# Fitting a helical minibinder to a GIY-YIG nuclease

An isoleucine on a loop of this target, a GIY-YIG nuclease family protein from Bacillaceae, offers a binder a greasy handhold. Near it lie a leucine-rich helix, several prolines and an acidic N-terminus. Our 73-residue minibinder meets this surface with two helices.

Target sequence: MENDKTLLENLIKEVENILPANPKYELYSEQWYVNAPDVAGCYFVWEGEHLVYIGETGNLRKRMRDLKNTLNHTLRRKIGSAMFSYHPEYKPASSKRKFTETIEQGITNYCKTHLTVSYIPLTIGRKEVEETFLNRNPKPKYNSPSYRRGV

Starting binder: DEIEREIDRVQAQLKSLRIMLKFARKLLKRLESGGPGADNSERMKKVRKSIRILEKEEKKLEKKLKELEEQEQ

In silico complex, binder last:
């Protein structure tokens, strides 16, 4: 007899309860995406215990691979603009253009040193979970919540 | 020792997956009780497919866990 709102609220609560114990993988380590399942889900990028990016995807393994390539995912582009915008070589990146090699290496070193990722397989409800985390105050540092098409 | 850590990781992944399966199964039950409708029919098909996909992943993780536990023994 519960409506869909109650079922979703329970899902969100369950996700929040399991996240602290959910395995975290250092970005770009040997095992960081190899074990990611070939299914839909949500993924969470952490700096220490601080959530810095939340996303959803139709395929977790493919999306984990995308995190390595500035052309394929916004995370590296956001890091570049946040950390390297004062660099003499800085020009904005896009899906068609990476940063310079120097800045790309800086982003890679930052990710390897400071960021981890965790993921939760979830086919139905994954967009609602993502939206919930995007609506937190403060929002995750590297998300763009207000205008993202397709969210 | 490294095997023990991998067992812990797989167990945590299974716990998360089973929670998501529980949600999907509850959603399917809700949709089935809501009566006939084109919107519900298409949603039920998607949820059933989602459950099958997650169940397949559960089997993979259970197999991996069994293999790791045998290696630990």
């Amino acid at each position: 007899m519960e409506n869909d709102k109650t079922l979703l609220e329970n899902l969100i609560k369950e996700v929040e309860n399991i996240l602290p114990a959910n395995p975290k993988y250092e970005l770009y380590s040997e095992q960081w995406y190899v074990n990611a399942p070939d299914v839909a889900g949500c993924y969470f990028v952490w700096e220490g215990e601080h959530l810095v990016y939340i996303g959803e995807t139709g395929n977790l393994r493919k999306r984990m691979r995308d995190l390595k390539n500035t052309l394929n995912h916004t995370l590296r582009r956001k890091i570049g603009s946040a950390m390297f915008s004062y660099h003499p070589e800085y020009k904005p990146a896009s899906s068609k253009r990476k940063f310079t090699e120097t800045i790309e290496q800086g982003i890679t070193n930052y990710c390897k040193t400071h960021l981890t990722v965790s993921y939760i397989p979830l086919t139905i409800g994954r967009k609602e979970v993502e939206e919930t985390f995007l609506n937190r105050n403060p929002k995750p540092k590297y998300n763009s919540p207000s205008y993202r098409r397709g969210v | 020792d490294e095997i023990e850590r991998e067992i812990d990781r797989v167990q945590a992944q299974l716990k998360s997956l089973r929670i998501m399966l529980k949600f999907a199964r509850k959603l399917l039950k809700r949709l089935e009780s809501g009566g006939p409708g084109a919107d519900n029919s298409e949603r039920m098909k998607k949820v059933r497919k989602s459950i099958r996909i997650l169940e397949k992943e559960e089997k993979k993780l259970e197999k991996k866990l069994k293999e790791l536990e045998e290696q630990e023994q």

Every structure and binding verdict here is computed, and none is measured. A script chooses the edits, applying each set to the best binder so far, called the parent.

## The edges of the interface

What comes of changing isoleucine 19 to leucine, lysine 26 to arginine, serine 50 to valine and glutamate 57 to methionine? The old residues touch the target's Glu14 and Ile18, Leu7, Thr123 and Pro37, respectively. Predicted binding is far weaker, and the model cannot place the binder reliably. Valine cannot make serine's hydrogen bond to Thr123, one of several possible causes.

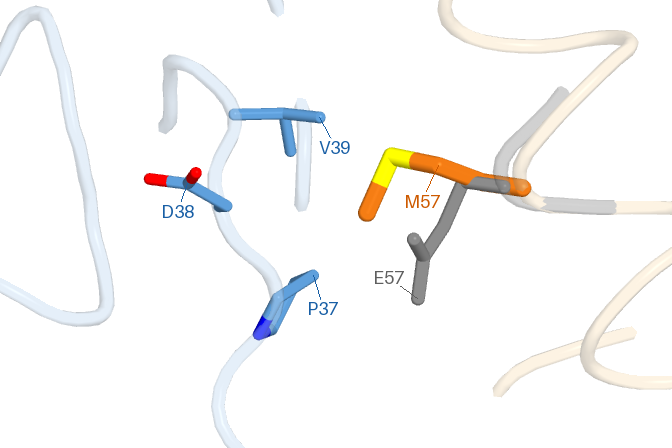
Glutamate 57 to methionine, drawn on the parent's pose near target Pro37 and Val39, with the old side chain gray, the new one orange and the target blue. Only one of the repeated predictions is pictured each time, with dashes for its possible hydrogen bonds; the text counts only contacts that most of the models share.

How about glutamate 6 to lysine with serine 50 to aspartate? The glutamate grazes target Gln31 and Asn35, and the serine hydrogen-bonds to Thr123. This design is predicted to bind worse. The aspartate keeps that bond and the lysine finds no lasting partner, so the contacts offer little explanation.

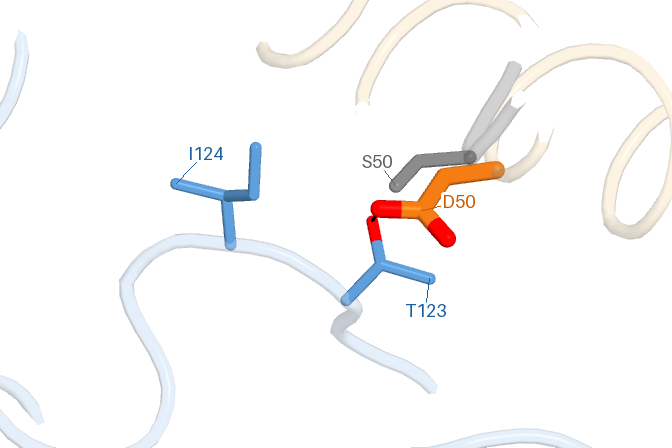
Serine 50 to aspartate, beside target Thr123 and Ile124.

What if we change arginine 30 to valine and lysine 64 to alanine? The arginine forms a salt bridge with target Asp4 and a hydrogen bond to the Glu2 backbone, while the lysine brushes Asn35. Predicted binding is essentially unchanged, and the parent stays. Valine only skims the N-terminus, suggesting that arginine's bonds are dispensable, as solvent-exposed ones often are.

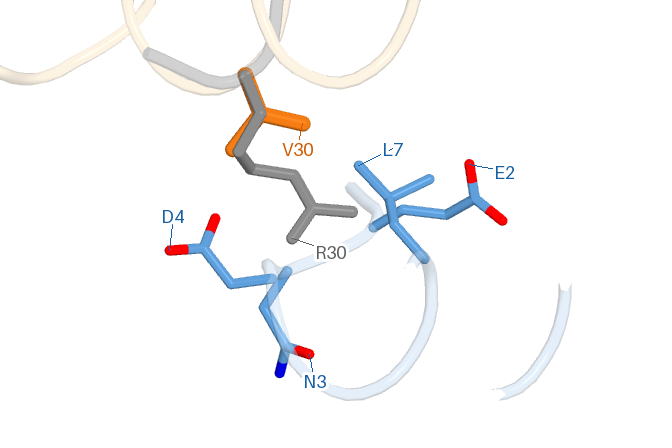
Arginine 30 to valine, near target Glu2, Asn3 and Asp4.

And arginine 30 to tyrosine with glutamate 57 to threonine? The arginine pairs with target Asp4, and the glutamate rests against Pro37. The design is much less likely to bind, by the model, and has no dependable pose. Since valine is tolerated at 30, the ring's bulk or the loss of the glutamate seems likelier to blame than the missing arginine.

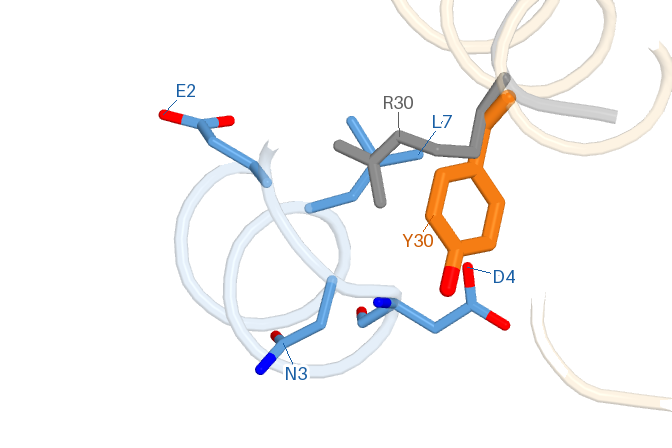
Arginine 30 to tyrosine, drawn on the parent's pose by target Glu2 and Asp4.

## The hydrophobic middle

What do isoleucine 19 to valine and phenylalanine 23 to tyrosine do? The isoleucine meets target Glu14 and Ile18, and the ring lies against Leu7, Leu11 and Ile124. Predicted binding is stronger, making this the new parent. Both replacements keep the same partners, so the contacts don't reveal why. A smaller side chain or a more polar ring edge may simply fit better.

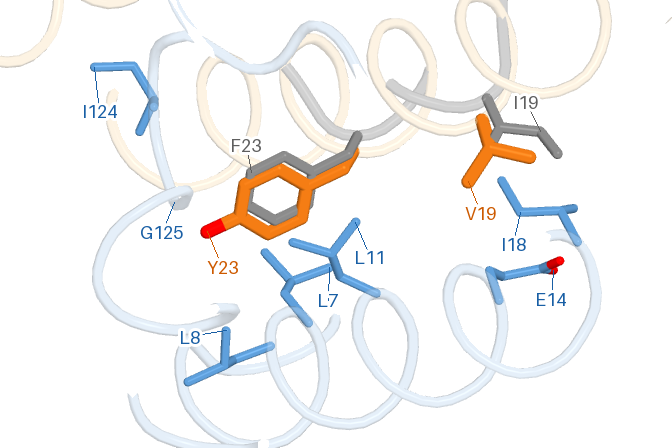
Isoleucine 19 to valine and phenylalanine 23 to tyrosine, among target Leu7, Leu11, Glu14, Ile18 and Ile124.

What follows from serine 16 to valine, leucine 17 to methionine, serine 33 to isoleucine and serine 50 to aspartate? Serines 16 and 50 hydrogen-bond to target Asn22 and Thr123, the leucine touches Pro121, and serine 33 grazes Met1. The design is predicted to bind much worse, with no trustworthy pose. Branched valine might crowd position 16, though any of the edits could contribute.

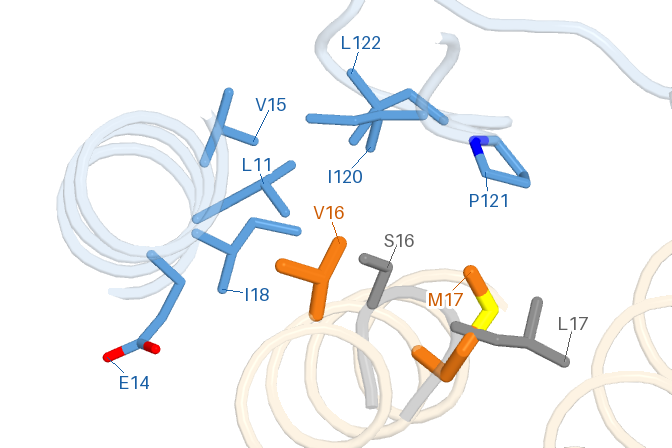
Serine 16 to valine and leucine 17 to methionine, near target Ile18 and Pro121.

How do leucine 17 to phenylalanine and glutamate 67 to lysine fare? The leucine contacts target Pro121, while the glutamate has no regular partner. The design is more likely to bind, by the model, and both edits carry forward. The new ring reaches Pro37 and Tyr119 as well as Pro121. Aromatic faces stack well against proline, a plausible reason for the gain, although the lysine's change of charge could help from a distance.

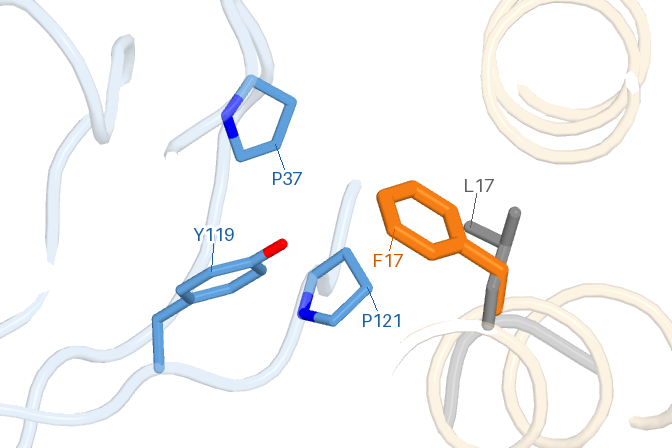
Leucine 17 to phenylalanine, with target Pro37, Tyr119 and Pro121.

What about phenylalanine 17 to leucine, lysine 22 to isoleucine, leucine 27 to isoleucine and valine 47 to histidine? The ring covers the target's Pro121 patch, the lysine pairs with Glu14, the leucine touches Leu7 and Ile124, and the valine also meets Ile124. Predicted binding falls sharply and the pose shifts. Histidine gains a hydrogen bond to Thr123, apparently too little to offset a lost salt bridge and a leucine that hardly reaches Pro121.

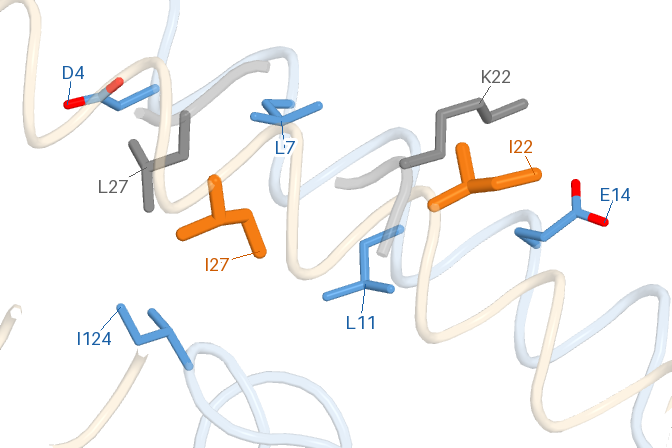
Leucine 27 to isoleucine and lysine 22 to isoleucine, near target Leu7, Glu14 and Ile124.

What happens with arginine 9 to glutamate, tyrosine 23 to methionine, lysine 26 to phenylalanine and isoleucine 53 to valine? The tyrosine spans target Leu7, Leu11 and Ile124, and the others touch Pro23, Leu7 and Val39, respectively. Predicted binding is far weaker. Methionine keeps Leu11 but trades Leu7 and Ile124 for Asn10 and Glu14, and the binder's Lys22 loses its salt bridge. A ring may be needed to link the target's helix and loop.

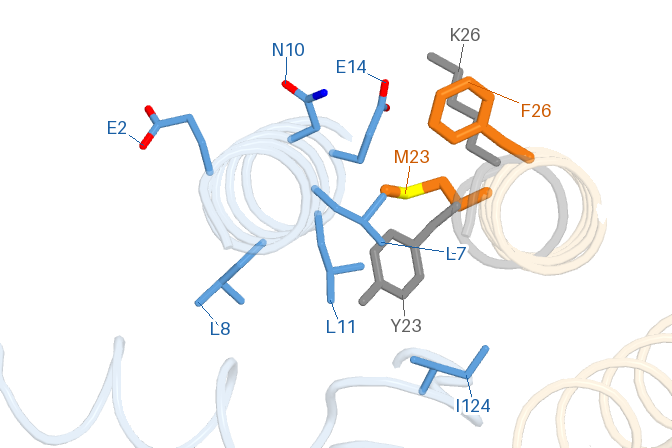
Tyrosine 23 to methionine and lysine 26 to phenylalanine, by target Leu7, Leu11 and Ile124.

## Around the prolines

Where do glutamine 13 to arginine and valine 19 to isoleucine lead? The glutamine touches target Pro23 and Tyr119, and the valine Glu14 and Ile18. This design is predicted to bind far worse. Arginine adds hydrogen bonds to Asn35 and Tyr119, yet position 19 loses Ile18, and the binder's Lys15 and Ser16 lose Ile18 and Pro121. The larger side chains may keep the helix from seating closely.

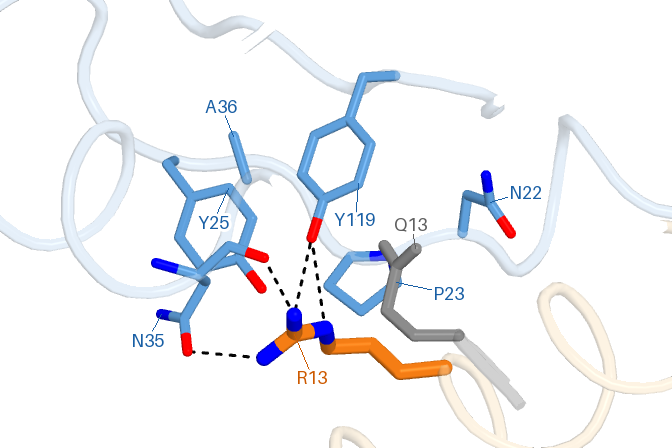
Glutamine 13 to arginine, among target Pro23, Asn35 and Tyr119.

What is the effect of arginine 9 to valine and glutamate 57 to leucine? These residues lie against target Pro23 and Pro37. The design is far less likely to bind, by the model. Valine keeps Pro23, but leucine moves to Val39, which the binder's Ile53 no longer touches, and the binder's Lys64 loses a hydrogen bond to Asn35. These flanking positions may prefer their long, charged side chains.

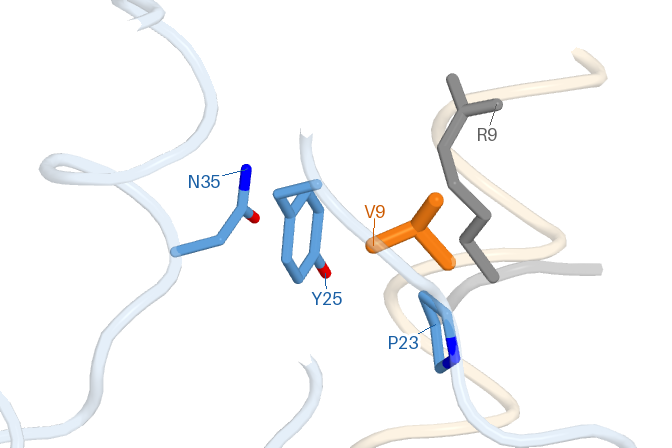
Arginine 9 to valine, near target Pro23 and Tyr25.

## From the Ile124 loop to the N-terminus

What do we get from serine 16 to alanine, methionine 20 to glutamine, alanine 24 to leucine and arginine 30 to asparagine? The serine meets target Asn22 and Pro121, the methionine Leu122 and Ile124, and the arginine Asn3 and Asp4, while the alanine has no stable contact. Predicted binding is stronger, and this becomes the parent.

Glutamine hydrogen-bonds to Thr123 and the Ile124 backbone, while leucine reaches Ile124. Asparagine bonds to Asp4 and the Glu2 backbone, and the new alanine keeps Pro121. Serving both the loop's polar groups and its greasy side chain may explain the gain, but no edit is tested alone.

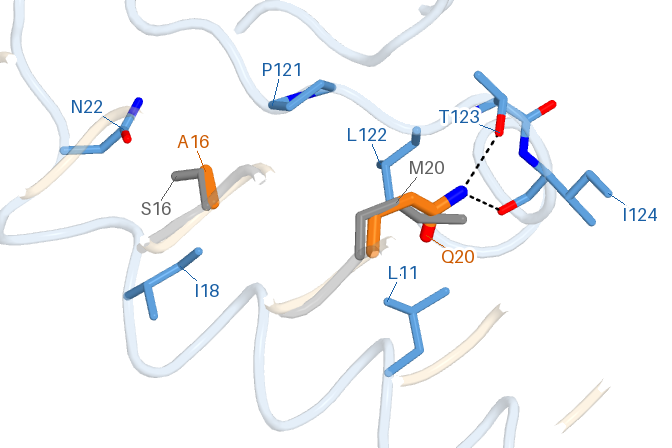
Methionine 20 to glutamine and serine 16 to alanine, along target Pro121, Leu122, Thr123 and Ile124.

Do lysine 15 to arginine and leucine 27 to tyrosine make a difference? The lysine leans on target Ile18, and the leucine now only brushes Asp4 and Leu7. Predicted binding holds about level, so the parent stays. Tyrosine contacts Asp4, but the binder's Arg43 loses its salt bridge there and position 15 loosens, perhaps an even trade.

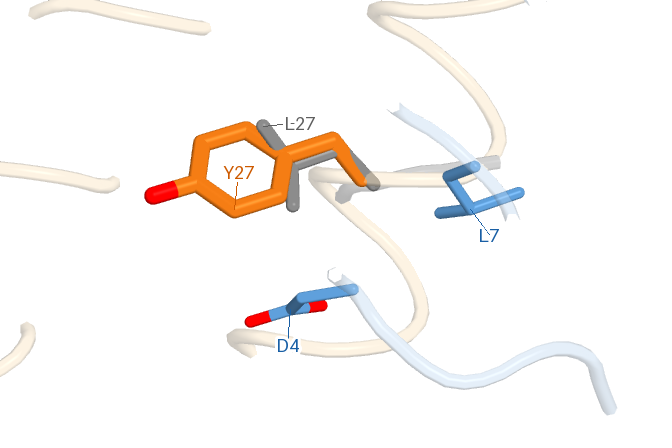
Leucine 27 to tyrosine, beside target Asp4 and Leu7.

What about arginine 9 to lysine, valine 19 to isoleucine, leucine 27 to glutamate and serine 33 to proline? The old residues are next to target Pro23, Glu14 and Ile18, Asp4 and Leu7, and Met1, respectively. The design is predicted to bind much worse, and no convincing pose emerges. Glutamate could repel Asp4, proline could disrupt the helix, and isoleucine may fit less well.

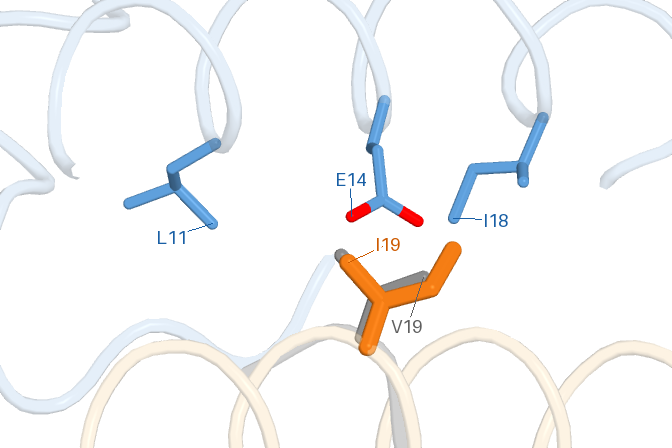
Valine 19 to isoleucine, drawn on the parent's pose by target Glu14 and Ile18.

How does the binder take alanine 12 to isoleucine, lysine 26 to methionine, lysine 29 to valine and asparagine 30 to aspartate? The alanine touches target Pro23, lysine 26 meets Glu2 and Leu7, lysine 29 grazes Met1, and the asparagine bonds to Glu2 and Asp4. Predicted binding is weaker. Isoleucine adds Ala21, but the Glu2 salt bridge goes and the aspartate sits close to Asp4. Making the binder more negative beside an acidic patch is the likely problem.

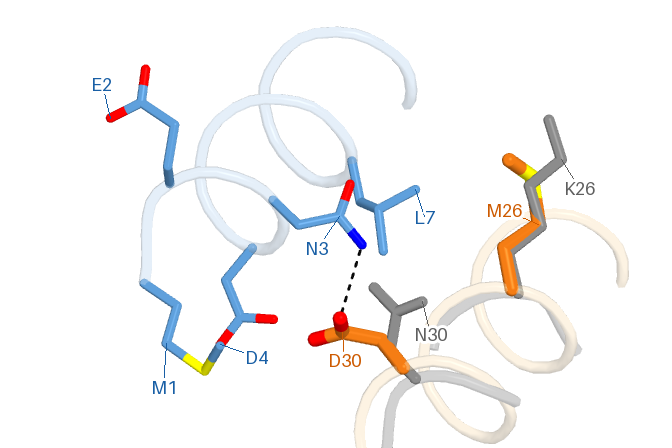
Asparagine 30 to aspartate and lysine 26 to methionine, facing target Glu2, Asp4 and Leu7.

And alanine 12 to asparagine with leucine 27 to arginine? The alanine rests on target Pro23, and the leucine skims Asp4 and Leu7. The design is about as likely to bind, by the model, and is not kept. Asparagine hydrogen-bonds to the Ala21 backbone and arginine pairs with Asp4. The binder's Arg43 gives up that same partner, so the new bridge may merely replace the old.

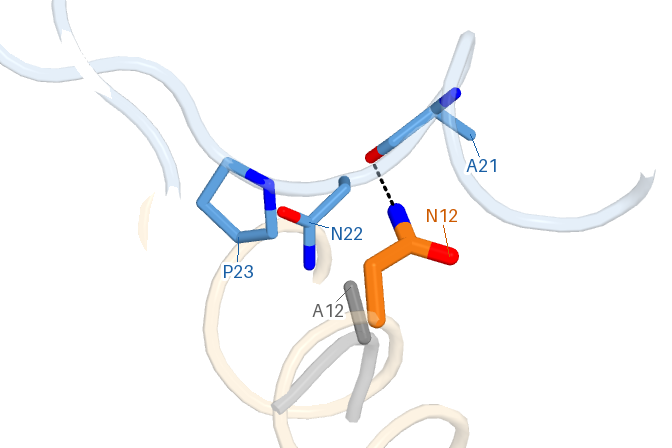
Alanine 12 to asparagine, next to target Ala21, Asn22 and Pro23.

What results from leucine 27 to serine and valine 47 to asparagine? The leucine lightly touches target Asp4 and Leu7, and the valine sits against Ile124. Predicted binding drops steeply. Asparagine leaves Ile124, while the binder's Lys26 loses its bridge to Glu2 and its Asn30 loses the bond to Asp4. Small polar residues probably give this region too little support.

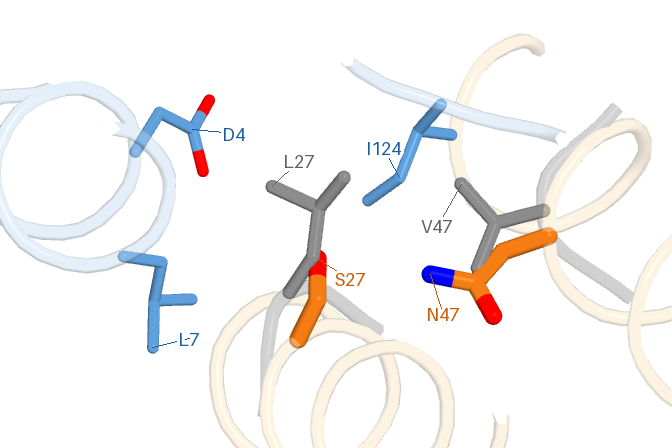
Leucine 27 to serine and valine 47 to asparagine, near target Asp4, Leu7 and Ile124.

How do arginine 9 to glutamine, lysine 15 to methionine, leucine 24 to tyrosine and arginine 43 to lysine turn out? The old residues engage target Pro23, Ile18, Ile124 and Asp4, respectively. The design is predicted to bind far worse. Tyrosine hydrogen-bonds to the loop's backbone, but the binder's Gln20 loses its bond to Ile124, its Ser50 and Leu54 lose packing with Thr123, and the Asp4 bridge disappears. The ring may be displacing useful neighbors.

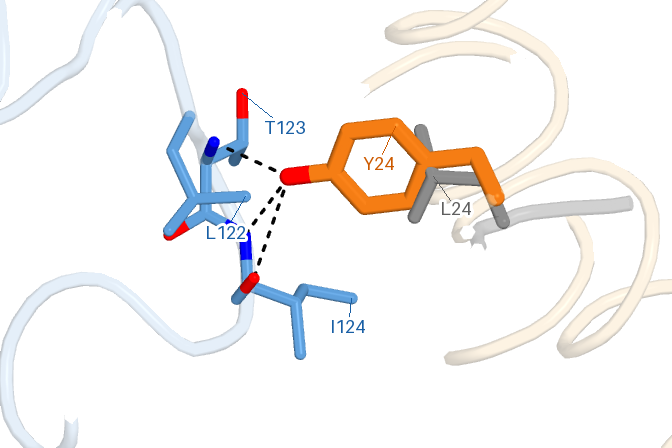
Leucine 24 to tyrosine, against target Leu122, Thr123 and Ile124.

## The whole interface

The best design is the parent that introduced Gln20. It is predicted to bind far better than the starting binder, with a confidently modelled interface.

Its sequence: DEIEREIDRVQAQLKAFRVQLKYLRKLLKNLESGGPGADNSERMKKVRKSIRILEKEEKKLEKKLKKLEEQEQ

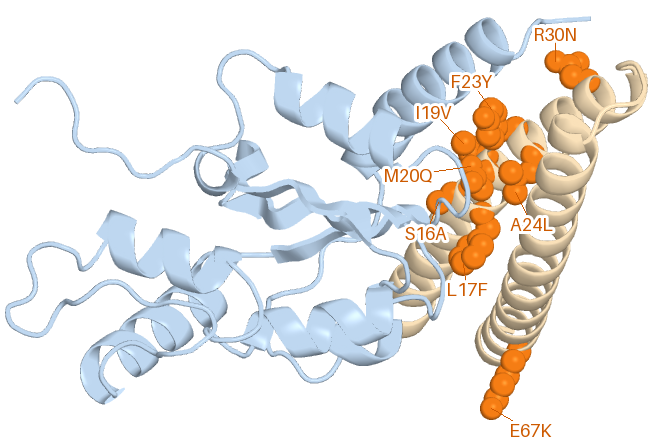
The final complex, with the target pale blue, the binder pale orange and side chains that differ from the start as orange spheres.

Since the edits always come in groups, preferences at single positions are inferences. In the middle, the predictions favor aromatic rings: binder Phe17 against the target's Pro37 and Pro121, and binder Tyr23 across Leu7, Leu11 and Ile124. Small side chains suit binder positions 16 and 19. The target's loop seems to want aliphatic cover for Ile124 from binder Leu24 and Val47, with hydrogen bonds from binder Gln20 and Ser50.

At the edges, the predictions favor binder Lys22, Lys26 and Arg43 opposite the target's Glu14, Glu2 and Asp4, with a neutral asparagine at 30. They also favor keeping binder Arg9 and Glu57, as every design replacing either is predicted to bind far worse. They count against acidic residues near the target's Asp4, polar ones at binder position 47, and added bulk that gains hydrogen bonds by unseating its neighbors.